The target is a bacterial DUF4279 domain-containing protein: MSAFDPDYASCAYTHVWLRVMHESLDLDEVTNLLGVEPTSTQAAGDLATLKPGRKRRQPGWFLDSREHVSSLDSRHHVQWLLERISGRGPALAELLSRGYLVDICCRWDSSWGNGGPTMDPSQMTQLGQLGVDFWFDVYLAQDQEPEA

The starting design is a 68-residue minibinder: PYIRIEIRIIFSPDGIEFDIRIIFPDGRVIDLMIEFSRDGRISIEIIGVYYYDDYDDYDDYDYYDDYR

Predicted complex (target, then binder):
């Protein structure tokens, strides 16, 4: 276990999730190939009546650290994910070959104006070996000062 | 209000690519790409600078999801 900081001062919120999406998603197929149950799923979305012509959401299979990891250090969330899909690179490649969109995303919200997620070198190596794209989705609070 | 920064890291046998999108509160968007090639070449390209009105969030897969 690395010496990560669960009270990472510049972070207000973070989580990491594996996303597997396809217009004709077969949930059992994904679960069986990966050998891991999803934490959540998403059906294709109906068009909302509010805006004509909106694109339907694609169906999704997700393995999400949200509500499973209580840490402001994104590396704890990455570790949680890696513990569940380490060694699954061939299964992820098979999903990609079948036309699934497959990636891993780290959401990271700052407490205020600066900062960012940190990557651990060992975790970077493991993520690279999985063979899927990795995203940071960062929200920096621009005009807020720390509250007293 | 937030500056939203999306960084996509693409690992390949040919190198590593960083696709970066910076979204400002006023709707300005900067898209840029950084590529590190296996043979040691590095390229940096500003892909586009535009306002959010030209960026239709209907087509962004995040606009309907409950992920956060």
């Amino acid at each position: 276990m690395s010496a990560f900081d669960p009270d990472y001062a510049s972070c207000a919120y973070t989580h990491v999730w594996l996303r597997v999406m396809h217009e004709s998603l077969d949930l059992d197929e994904v679960t069986n190939l990966l050998g891991v149950e999803p934490t959540s799923t998403q059906a294709a979305g109906d068009l909302a009546t509010l805006k004509p012509g909106r694109k339907r959401r694609q169906p999704g299979w997700f393995l999400d650290s949200r509500e499973h990891v209580s840490s402001l250090d994104s590396r704890h969330h990455v570790q949680w994910l890696l513990e569940r899909i380490s060694g699954r690179g061939p299964a992820l490649a098979e999903l990609l070959s079948r036309g699934y969109l497959v990636d891993i995303c780290c959401r990271w919200d700052s407490s205020w104006g600066n900062g960012g997620p940190t990557m651990d070198p060992s975790q970077m190596t493991q993520l690279g070996q999985l063979g899927v794209d990795f995203w940071f989705d960062v929200y920096l609070a621009q005009d807020q000062e720390p509250e007293a | 209000p937030y500056i939203r920064i999306e960084i996509r890291i693409i690992f390949s046998p040919d190198g590593i690519e960083f696709d970066i999108r910076i979204i400002f509160p006023d709707g300005r968007v900067i898209d840029l790409m950084i590529e590190f090639s296996r043979d040691g070449r590095i390229s940096i390209e500003i892909i586009g600078v535009y306002y959010y009105d030209d960026y239709d969030d209907y087509d962004d897969y995040d606009y309907y999801d409950d992920y956060r």

The site has two parts. The binder's first strand pairs with an exposed target strand, F134 to L140, through backbone hydrogen bonds. Its C-terminal tail, rich in tyrosine and aspartate, lies against an aromatic and basic surface that includes target W17, F62, R54, R57 and R66. All structures and binding effects described here are computed, not measured.

The first mutant, Y64Q, leaves the modelled interface about as good as before. Binder Y64 rests against target R57, whereas glutamine finds no lasting partner. The pose shifts, bringing binder Y61 onto target M21 and binder Y63 onto target W17, which may offset the loss. The starting design remains the parent sequence.

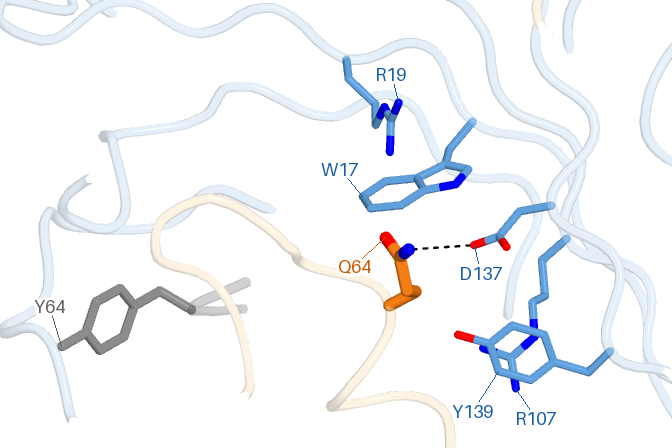
Y64Q near target W17, R19, R107, D137 and Y139, with the old binder overlaid on the new pose, the old side chain gray, the new one orange and target residues blue. These views use one predicted model apiece and draw its polar contacts as dashes; the text follows the consensus of the predictions, so the two can differ.

With I5W, the modelled interface deteriorates. Binder I5, in the pairing strand, makes a backbone hydrogen bond with target V138 and packs against target L140. Tryptophan keeps both interactions and also touches the valine, so lost contacts do not explain the result. Its bulk may fit poorly beside the paired strands.

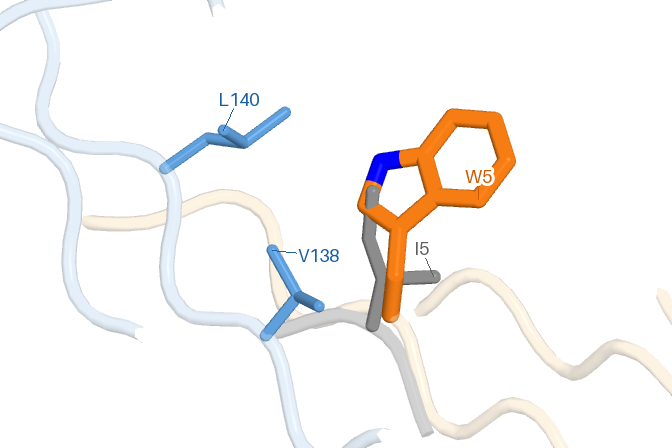
I5W beside target V138 and L140.

I5R makes the modelled interface deteriorate sharply, and the binder can no longer be placed reliably. A charged side chain is probably a poor match for nonpolar target V138 and L140. The parent sequence keeps isoleucine.

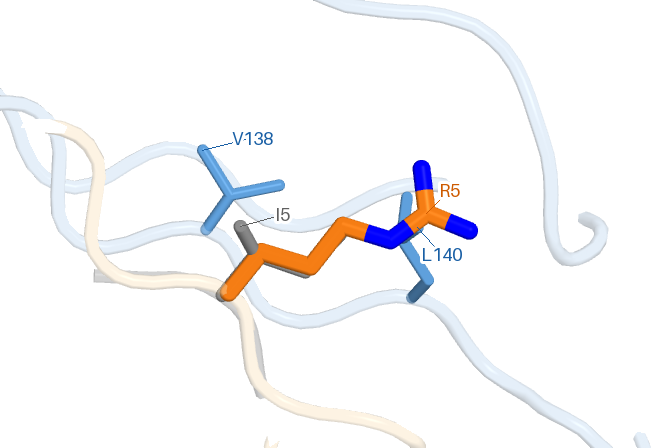
I5R with target V138 and L140.

The tail substitution D66K makes little difference and is set aside. A backbone hydrogen bond to target R66 gives way to a glancing contact as the pose shifts. Tolerance of a charge reversal suggests that this aspartate contributes little in the current arrangement.

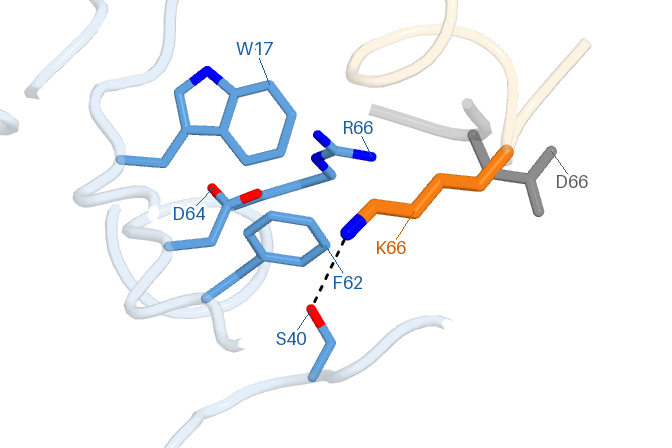
D66K among target W17, S40, F62, D64 and R66.

With I3T, the modelled interface improves. The strand keeps its backbone bond to target L140, and packing against target Q142 becomes a hydrogen bond. A small hydroxyl-bearing residue plausibly suits that amide better than a hydrocarbon does. Elsewhere, binder F11 reaches target L127 and binder Y64 reaches target W17. This mutant becomes the parent sequence.

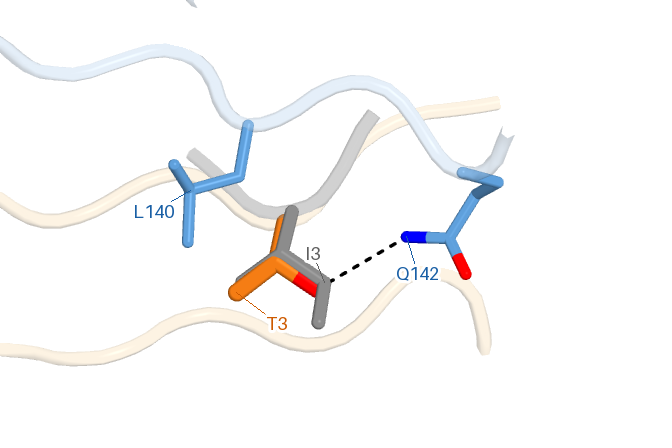
I3T next to target L140 and Q142.

E6L also improves the modelled interface and is carried forward. The glutamate holds a negative charge close to target D137, while leucine packs against that residue, probably relieving repulsion between the strands. The tail gains contacts too: binder D66 forms a salt bridge with target R107, and binder R68 meets target Y13 and pairs with target D109.

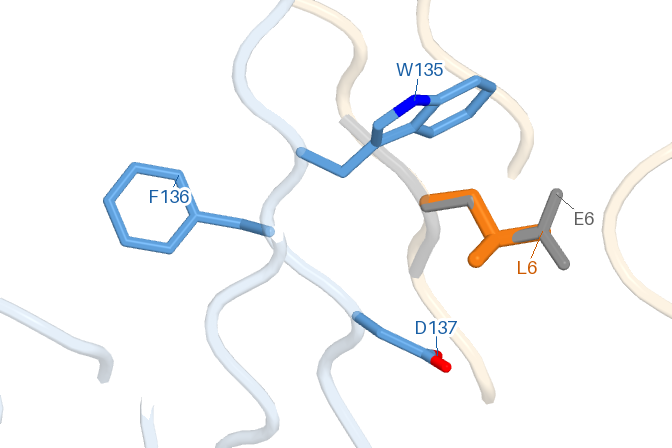
E6L opposite target W135, F136 and D137.

Under I7F+I10W+Y63W, the modelled interface deteriorates greatly. Binder F7 retains the contacts with target F136, and binder W10 settles against target D133, but binder W63 loses even the tyrosine's marginal contacts. The pose shifts, removing the packing of binder I9 on target F134 and binder F11 on target G128, along with the salt bridge from binder D66. Added bulk may be responsible, though no single substitution can be blamed.

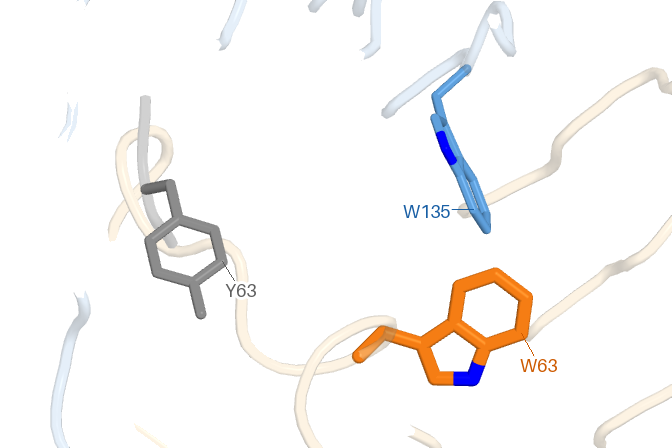
Y63W near target W135, with the old binder overlaid on the new pose.

For Y61F+Y63D+R68H, the modelled interface improves. In the tail's helix, binder Y61 touches only target W135, whereas phenylalanine in the shifted pose also contacts target W17, R19 and C105. Binder D63 replaces a loosely placed tyrosine, forming a salt bridge with target R54 and hydrogen bonds with target Q42, R56, R57 and Q58. At position 68, histidine trades target Y13 and D109 for target R107 and Y139.

Binder Y64 also gains contacts with target R56, F62 and D64, while binder D66 loses its bridge to target R107. An acid seems well matched to the arginine-rich loop, but the gain belongs to the three substitutions together, and all enter the parent sequence.

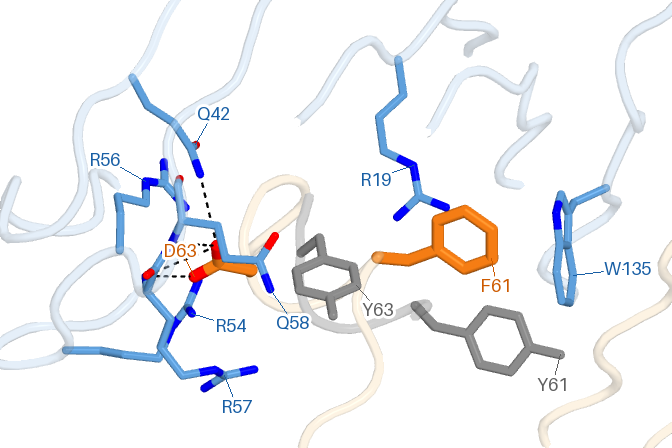
Y63D and Y61F among target R19, Q42, R54, R56, R57, Q58 and W135, with the old binder overlaid on the new pose.

Y2L+I5V+I7E causes a large deterioration of the modelled interface. Binder L2 keeps the tyrosine's partners, target Y139 and A141, and adds target L140. Binder V5 and E7 keep their backbone bonds but no longer pack against target L140 and F136, respectively. As the pose moves, binder I9 and F11 lose some packing too. Backbone pairing appears to need nonpolar support, although the individual effects cannot be separated.

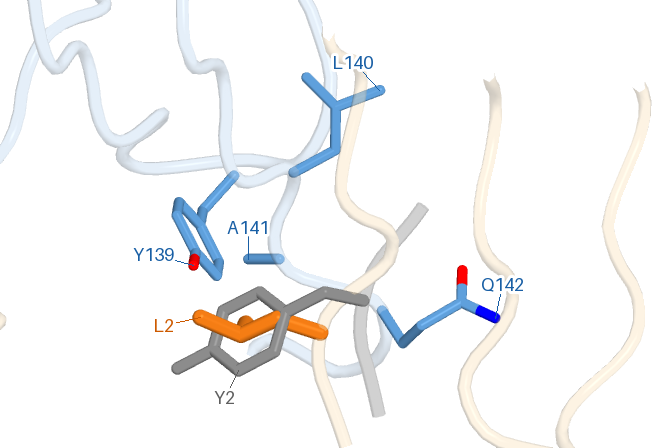
Y2L alongside target Y139, L140, A141 and Q142.

The modelled interface holds steady with Y67A. Binder Y67 lies against target Y13 and L50 and makes a backbone hydrogen bond to target R107. Alanine keeps only the first contact, while binder D63 adds a backbone bond to target Q42. The ring seems dispensable, but the parent sequence stays unchanged.

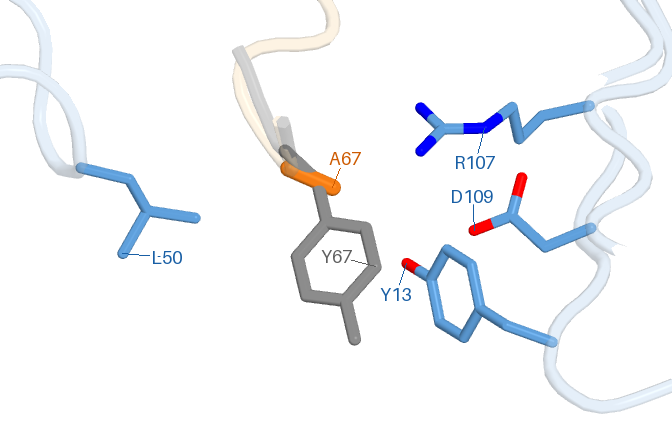
Y67A with target Y13, L50, R107 and D109.

With T3E, the modelled interface deteriorates. Both residues make the backbone bond to target L140, and threonine's bond to target Q142 is already absent in this parent sequence, so local contacts offer no explanation. The losses are in the tail, where binder D63 gives up its salt bridge to target R54 and binder D66 separates from target L50.

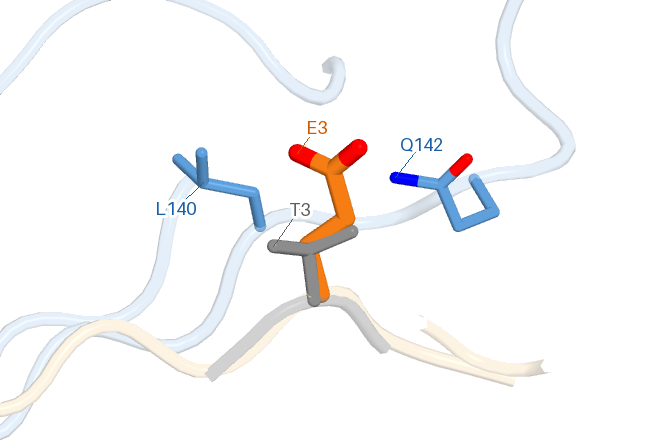
T3E beside target L140 and Q142.

Y67W likewise makes the modelled interface deteriorate. Tryptophan leaves the tyrosine's partners and only grazes target H15 and R66. In the altered pose, binder F61 loses target C105, and binder D63 loses hydrogen bonds to target Q42 and R56. Since alanine is tolerated here, the likely difficulty is accommodating a broad, rigid ring.

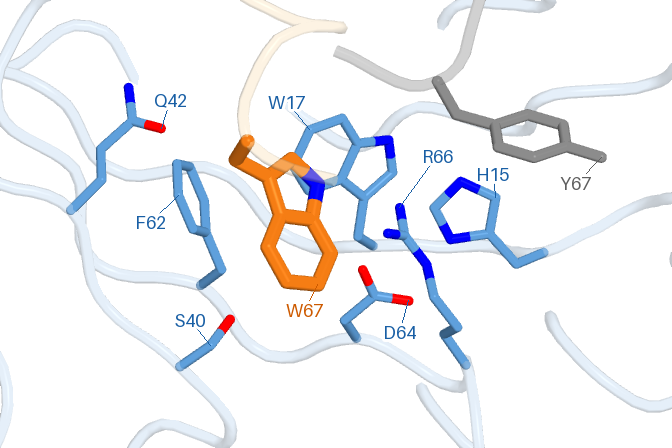
Y67W near target H15, W17, S40, Q42, F62, D64 and R66, with the old binder overlaid on the new pose.

The modelled interface deteriorates with D62A. Binder D62, in the helix, makes a backbone hydrogen bond to target R54 but sits near the like charge of target D137. Alanine removes that charge yet holds no stable contact. The aspartate may help position the helix by the basic loop, outweighing any repulsion.

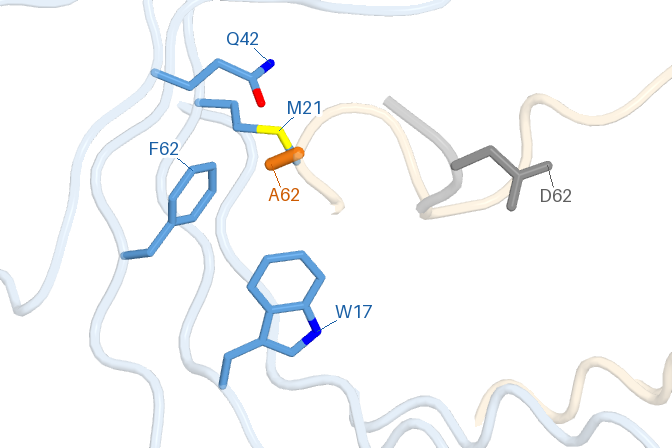
D62A near target W17, M21, Q42 and F62, with the old binder overlaid on the new pose.

Y67R has no appreciable effect on the modelled interface and is not retained. Arginine preserves the packing against target Y13 and L50, presumably through its long aliphatic stem, but loses the backbone bond to target R107 and brings a like charge near it. Flexibility may let it fit where tryptophan does not.

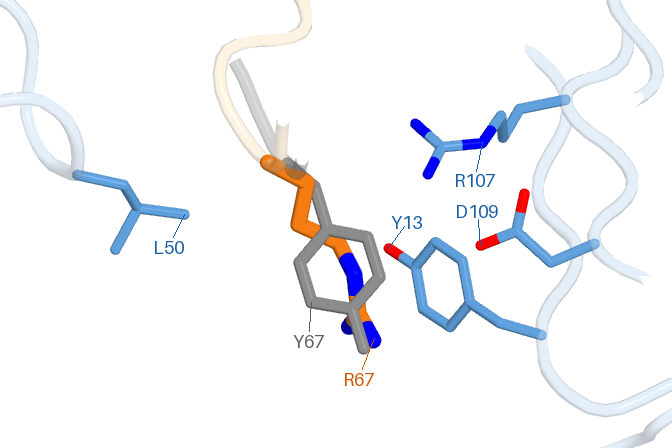
Y67R among target Y13, L50, R107 and D109.

On the reversion D63Y, the modelled interface deteriorates. The aspartate's polar network around target Q42 and R54 is exchanged for packing against target L101. The pose shifts, and binder Y64 loses target R56 and F62 while taking over the contact with target R19 from binder F61. This mutant isolates one member of the earlier triple substitution and supports a contribution from the aspartate itself.

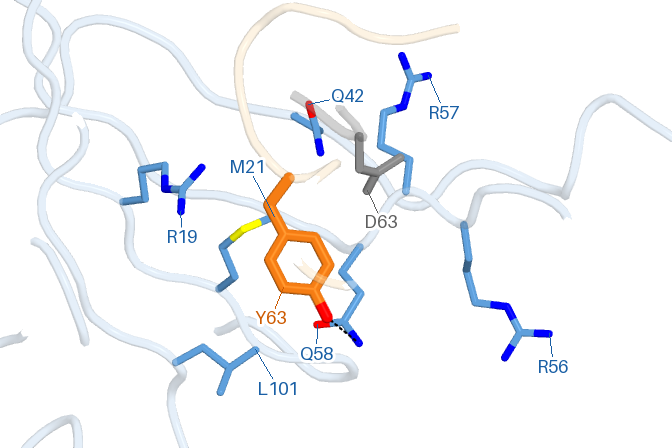
D63Y with target R19, M21, Q42, R56, R57, Q58 and L101.

D66F brings a deterioration of the modelled interface. Binder D66 now hydrogen-bonds to target T49 and the backbone of target L50, touches target K51 and forms a salt bridge with target R56. Phenylalanine sustains none of this, and binder F61 loses most of its packing as the pose moves. The contrast with D66K suggests that this position matters more once the tail has rearranged, though the replacements also differ in chemistry.

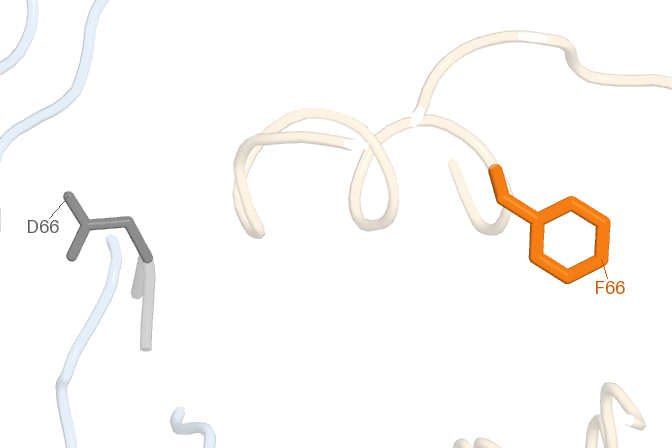
D66F with the old binder overlaid on the new pose and no target residue close enough to be drawn.

The best design carries I3T+E6L+Y61F+Y63D+R68H, and its confidently modelled interface is much improved over the start: PYTRILIRIIFSPDGIEFDIRIIFPDGRVIDLMIEFSRDGRISIEIIGVYYYDDYDDYDDFDDYDDYH

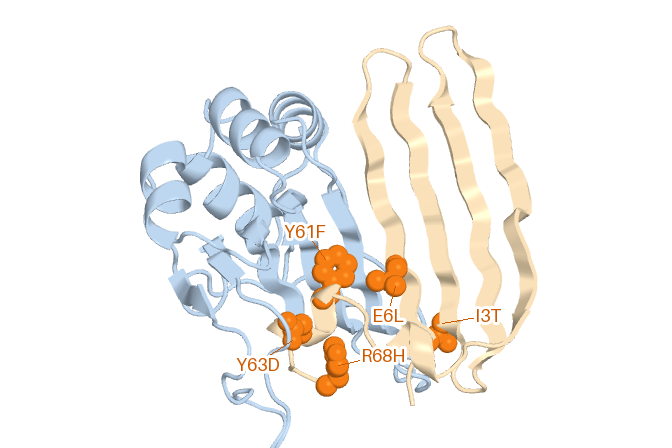
The final complex, with the target pale blue, the binder pale orange and side chains that differ from the start as orange spheres.

The predictions favor a binder that pairs a strand with target F134 to L140 through positions 3, 5, 7 and 9. Isoleucines at 5, 7 and 9 supply nonpolar packing, extended by binder F11 against target M124, L127 and G128. Threonine is preferred to isoleucine or glutamate at 3, and leucine to glutamate at 6. Binder R4 and R8 pair with target D137 and D133, although neither arginine is varied here.

In the tail, the favored arrangement places aromatic residues at 61 and 64 against the surface around target W17, and aspartates at 62, 63 and 66 by the target's basic loop. Binder D65 and H68 both engage target R107, though their separate contributions are untested. Position 67 accepts tyrosine, alanine or arginine. The predictions disfavor tryptophan at 5 or 67, arginine at 5, combinations that loosen the strand's nonpolar packing, and nonpolar or aromatic replacements for the aspartates facing the loop.